User: This site on prefoldin subunit 6, from Pentapetalae, poses a mixed chemical problem: a strand offers backbone hydrogen bonds, while nearby helices mingle greasy side chains with charged ones. A binder has to make up for the water it displaces from the polar groups. Here are the target and an 83-residue minibinder.

Target: MISASFKRNELVLKELDLLREDANVYKLIGPVLVKQDLAEANANVRKRIEYISAELKRLDATVQDLEEKQNSKRDTILKLQQRIQSVQAGKGKA

Starting design: GDDEELVFEVEVEGIAIRLYRDKDGRYTLDLDGNVPKSFKKVFTIFVYHDGDRIVIVIQDGDDVVLAIRYDRDKNEYEILDDE

Reply: Every verdict on binding here comes from a prediction, with structures and outcomes alike computed rather than measured. Each trial alters the working design, meaning the best so far, and is compared with it.

User: What happens with Thr44 to Trp and Asp50 to Leu in the binder?

Reply: Predicted affinity falls sharply. Thr44, on strand 5, rests against target Lys27, while loop residue Asp50 hydrogen-bonds with target Arg20 and touches Leu19 and Ala23. The variant cannot be placed reliably. Added bulk or lost polar bonding could be responsible, and neither substitution is kept.

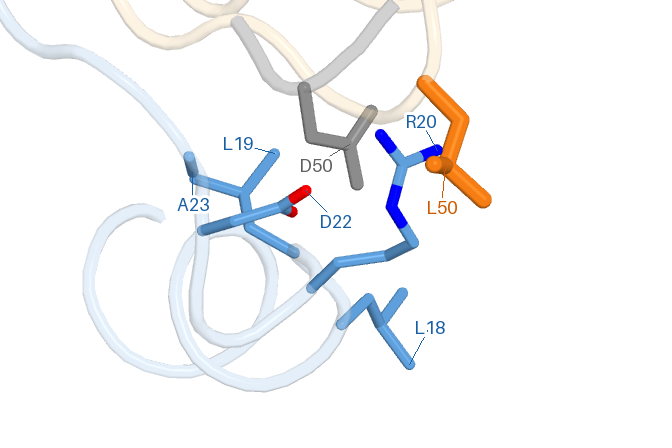
Asp50 to Leu, overlaid on the earlier pose, with the old side chain gray, the new one orange and target residues including Leu19, Arg20 and Ala23 blue. Each close-up shows one of several predicted models, with close polar atoms joined by dashes; the text follows the consensus of the predictions, so the two can differ.

User: What about Phe8 to Ile, on strand 1?

Reply: Predicted affinity is essentially unchanged, so Phe8 stays. Its ring lies against target Leu28 and Pro31, whereas isoleucine only grazes Gly30. A new salt bridge from binder Asp62 to target Arg48 may offset the lost packing.

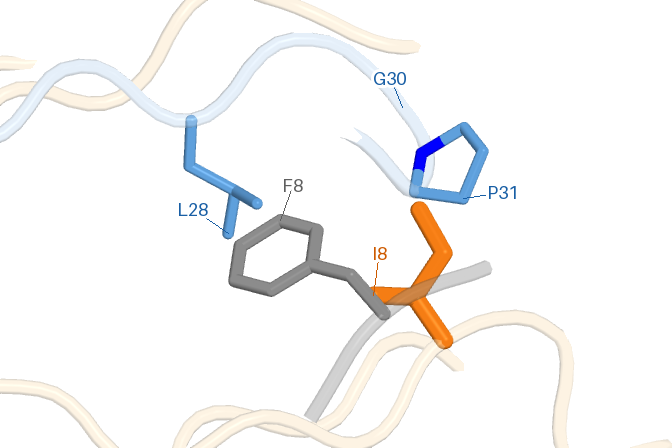
Phe8 to Ile beside target Leu28, Gly30 and Pro31.

User: And Phe46 to Val with Glu83 to Trp?

Reply: The pair scores about level with the working design and is not adopted. On strand 5, valine preserves the ring's contact with target Lys27. Terminal Glu83 only brushes target Lys7, and tryptophan finds no lasting partner, so little seems to be at stake there.

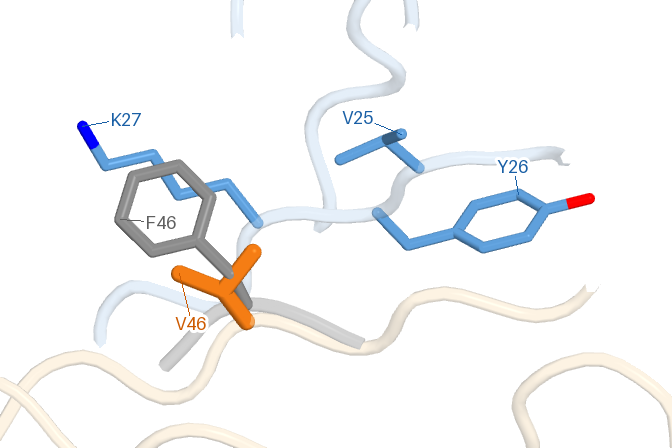
Phe46 to Val near target Val25, Tyr26 and Lys27.

User: How does Ala67 to Trp, on strand 7, fare?

Reply: It is predicted to diminish binding. Alanine lightly touches target Val12, and the tryptophan variant has no dependable placement. A large indole may not fit so close to that helix, so alanine remains.

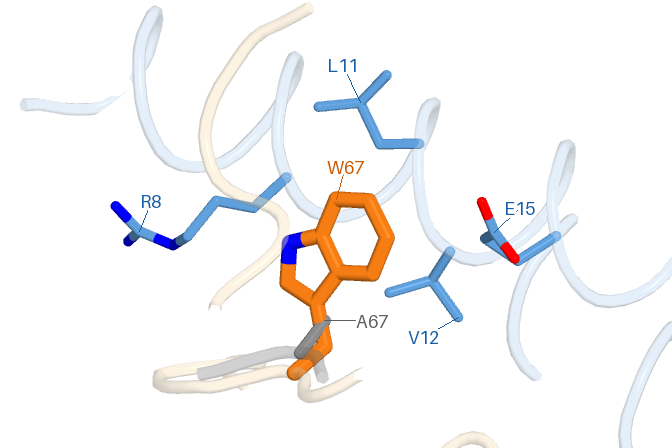
Ala67 to Trp near target Arg8, Leu11, Val12 and Glu15.

User: What does Leu80 to Gln do in the tail loop?

Reply: It scores below the working design and is dropped. Leu80 leans on target Glu15, plausibly along the nonpolar part of its side chain. Glutamine may suit that contact less well, though its own contacts are too uncertain to tell.

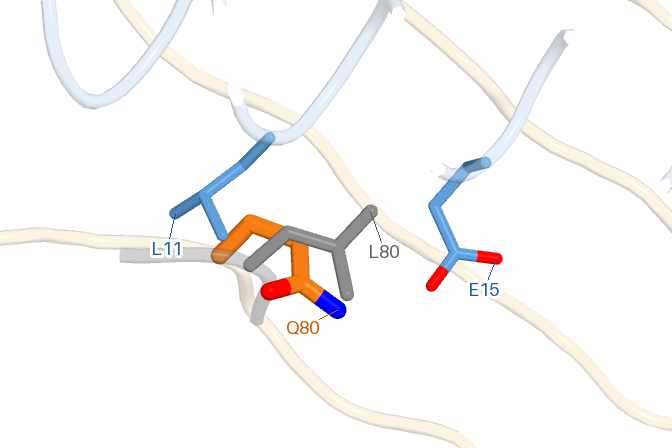
Leu80 to Gln beside target Leu11 and Glu15.

User: And Val47 to Tyr, on strand 5?

Reply: This is predicted to destabilize the complex. Val47 pairs its backbone with target Tyr26, and with tyrosine no trustworthy arrangement emerges. Tyrosine has the same backbone groups, so the likelier difficulty is fitting its ring. The starting design still stands.

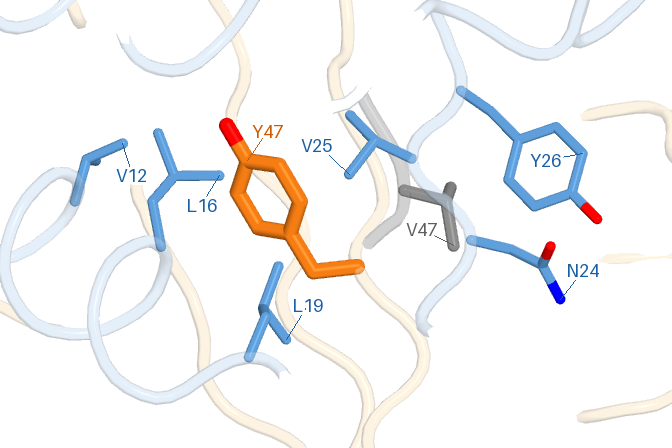
Val47 to Tyr with target residues including Asn24, Val25 and Tyr26.

User: What comes of Val64 to Glu, on strand 7?

Reply: Predicted affinity rises, and Glu64 enters the working design. Valine touches target Arg8 and hydrogen-bonds to it through the backbone; glutamate instead forms a salt bridge with it. Charge pairing plausibly helps, but the interface also adjusts elsewhere. Binder Phe46 gains target Ala41 and Val45, and binder Val47 gains target Leu33, while some contacts lapse, including binder Thr44 with target Lys27.

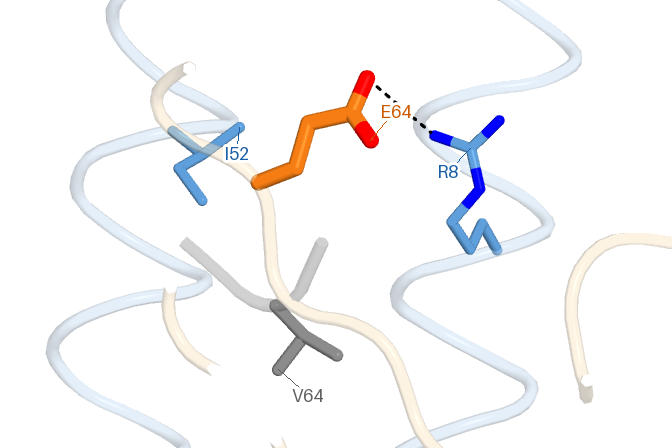
Val64 to Glu near target Arg8 and Ile52, with the old binder overlaid on the new pose.

User: How about Phe46 to Asn with Asp63 to Asn?

Reply: They score far below the new working design and are discarded. Phe46 now spans target Val25, Lys27, Ala41, Asn44 and Val45, of which asparagine retains only Lys27. On strand 7, Asn63 makes a backbone hydrogen bond to target Ser5 in place of Asp63's salt bridge with Arg48. Lost packing and lost charge could each contribute.

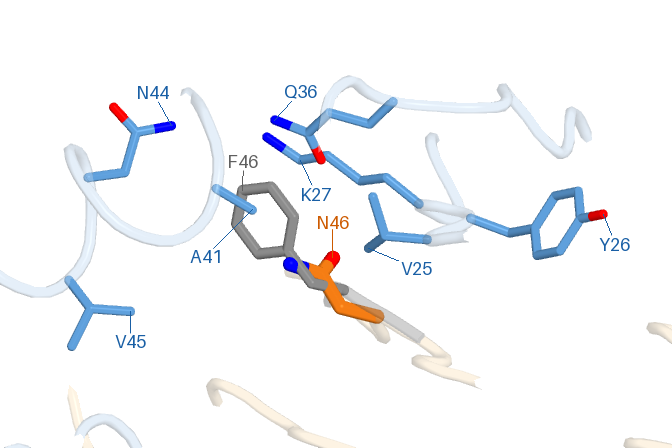
Phe46 to Asn among target residues including Val25, Lys27, Ala41 and Val45.

User: What about His49 to Tyr and Arg53 to Met?

Reply: Together they are predicted to diminish binding greatly, so neither stays. His49, on strand 5, pairs with the backbone of target Asn24 and lies against Tyr26. Loop residue Arg53 forms a salt bridge with target Glu15 and touches Leu19. Methionine cannot supply that charge, but the variant's placement is uncertain and the two effects cannot be separated.

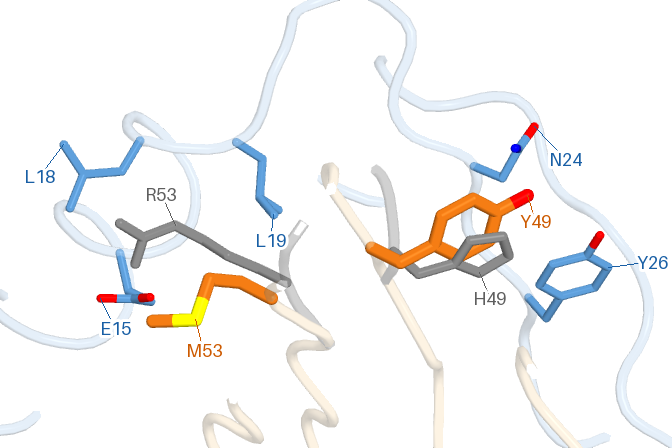
His49 to Tyr and Arg53 to Met, overlaid on the earlier pose near target Glu15, Leu19, Asn24 and Tyr26.

User: Suppose Val47 to Tyr comes with Leu66 to Val?

Reply: Predicted affinity drops steeply, and the pair is set aside. Val47 pairs with target Tyr26 and touches Leu33, while Leu66, on strand 7, skims target Arg8 and Val12. No reliable complex emerges. The earlier trial makes tyrosine a suspect, without clearing the other substitution.

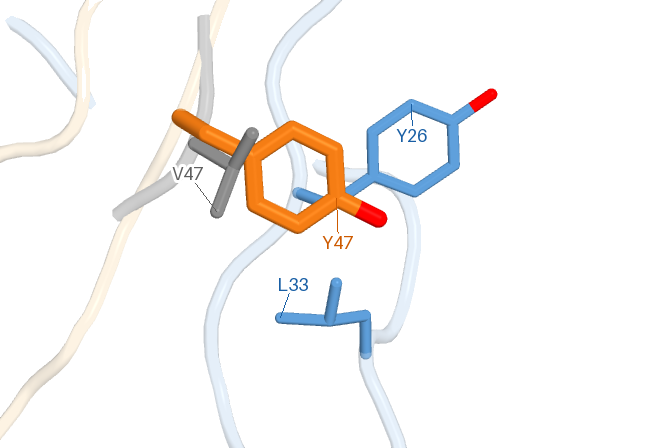
Val47 to Tyr, overlaid on the earlier pose beside target Tyr26 and Leu33.

User: And Val47 to Thr alone?

Reply: It is predicted to destabilize the complex severely, so valine stays. Threonine has nearly the same shape but swaps a methyl for a hydroxyl. Its contacts cannot be established, yet the result suggests that this position, by target Tyr26 and Leu33, needs a nonpolar surface as well as a suitable size.

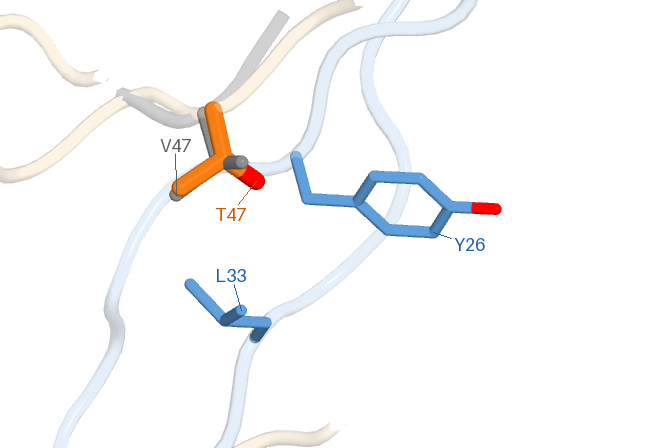
Val47 to Thr, superimposed on the earlier pose with target Tyr26 and Leu33.

User: What follows from Phe43 to Asn with Arg53 to His?

Reply: The variant scores far below the working design and is not kept. Phe43, on strand 5, only grazes target Arg48, while Arg53 engages target Glu15 and Leu19. Neither replacement holds a steady contact. The shorter, mostly neutral histidine gives up a salt bridge, though losing Phe43 might also disturb the binder's fold.

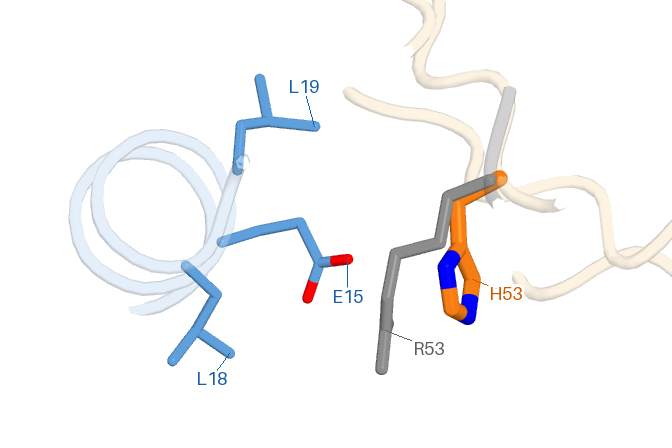
Arg53 to His near target Glu15, Leu18 and Leu19.

User: How do Val10 to Ile and Tyr48 to Phe fare?

Reply: They are predicted to boost binding, and both join the working design. On strand 1, the longer Ile10 keeps target Leu33 and also reaches Tyr26. On strand 5, Phe48 gives up tyrosine's hydrogen bond to target Asn42, retains Leu16, Leu19, Val25 and Leu38, and adds Ala41. That greasy patch may prefer a ring without a hydroxyl, but either substitution could account for the gain.

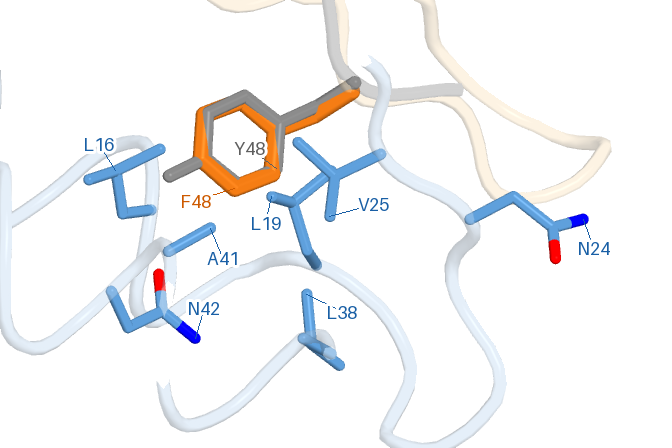
Tyr48 to Phe among target residues including Leu16, Leu19, Val25, Leu38, Ala41 and Asn42.

User: What about Ile45 to Leu with Val47 to Leu?

Reply: Predicted affinity falls a long way, and both are rejected. The original strand 5 residues pair with the backbones of target Leu28 and Tyr26. The leucines merely brush the target from Asn24 to Tyr26, and the binder shifts so that its Tyr27 pairs with target Leu33. Isoleucine and valine branch at the beta carbon, which favors strands, so leucine may hold this alignment less well.

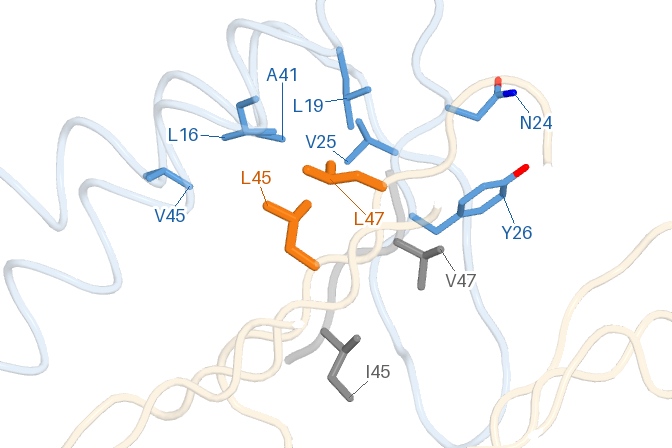
Ile45 to Leu and Val47 to Leu with target residues including Asn24, Val25 and Tyr26.

User: And Ala67 to Arg with Asp82 to Leu?

Reply: These are predicted to destabilize the complex greatly and are not carried forward. Ala67 now sits against target Val12, and tail residue Asp82 against target Lys7. The variant has no credible docking. Arginine may crowd the helix, as suspected for tryptophan, while leucine removes a negative charge near a lysine.

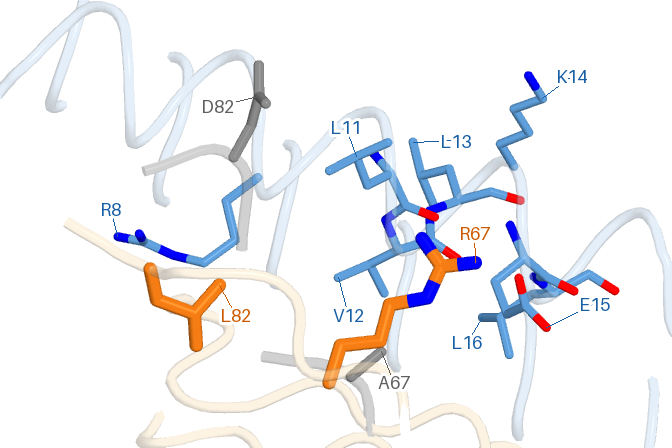
Ala67 to Arg and Asp82 to Leu, overlaid on the earlier pose with target residues including Arg8, Val12 and Glu15.

User: What happens with Val55 to Ile and Glu64 to Val?

Reply: The pair scores far below the working design, which stays as it is. On strand 6, either residue at position 55 touches target Glu15. Val64 trades the salt bridge with target Arg8 for a backbone hydrogen bond and packing against Arg8 and Ile49. This fits the earlier preference for glutamate, though Ile55 may add to the loss.

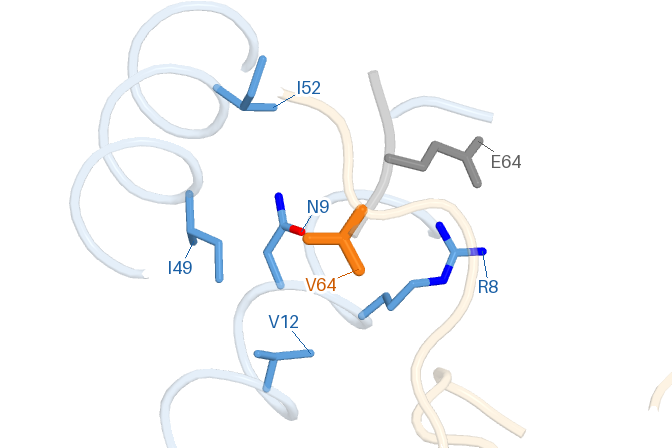
Glu64 to Val with target residues including Arg8, Val12 and Ile49.

User: How about Phe46 to Thr?

Reply: It is predicted to diminish binding sharply, so Phe46 remains. The ring reaches from target Val25 and Lys27 across to Ala41, Asn44 and Val45, whereas threonine only skims Val25, Tyr26, Lys27 and Gln36. Losing that span is a likely cause. The similarly sized valine is tolerated in an earlier paired trial, but in a design where the ring does not yet pack against the helix.

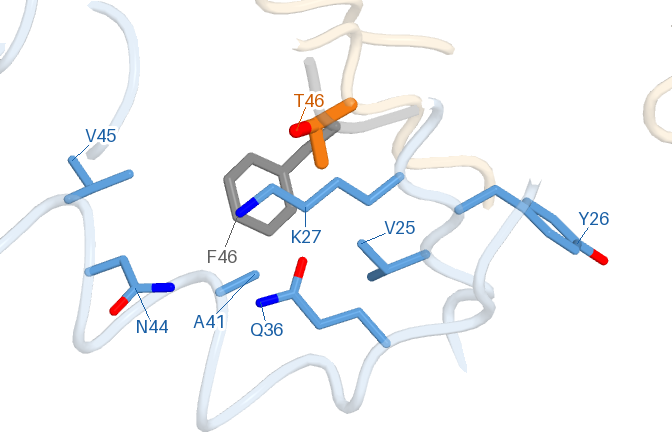
Phe46 to Thr among target residues including Val25, Lys27, Gln36, Ala41 and Val45.

User: Which design comes out best overall?

Reply: The one carrying Val10 to Ile, Tyr48 to Phe and Val64 to Glu. It scores far above the start, and its interface is predicted with confidence.

Final design: GDDEELVFEIEVEGIAIRLYRDKDGRYTLDLDGNVPKSFKKVFTIFVFHDGDRIVIVIQDGDDEVLAIRYDRDKNEYEILDDE

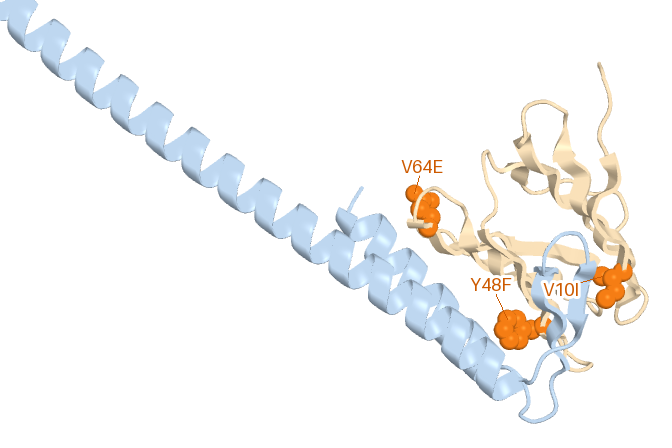
The whole final complex, with the target pale blue, the binder pale orange and side chains that differ from the start as orange spheres.

User: So what does this target want from a binder?

Reply: The predictions favor a paired strand, with binder Ile45, Val47 and His49 bonding to the backbones of target Leu28, Tyr26 and Asn24. Position 47 appears to need a small, nonpolar, beta-branched side chain. Between these, aromatic rings supply packing: Phe46 spans the target's strand and helix, and Phe48 covers its leucine-rich patch. Binder Ile10, favored together with Phe48, meets target Tyr26 and Leu33.

Along the helices, the predictions favor complementary charges: binder Glu64 and Asp81 with target Arg8, binder Asp63 with target Arg48, and binder Arg53 and Arg69 with target Glu15. Of these, only Glu64 is tested alone. They also favor a small residue at binder position 67 and leucine over glutamine at 80.

The changes they disfavor are bulk or polarity at 47, a small polar residue at 46 and large side chains at 67. On the less direct evidence of paired substitutions, they also argue against removing the charges at 50, 53 and 63.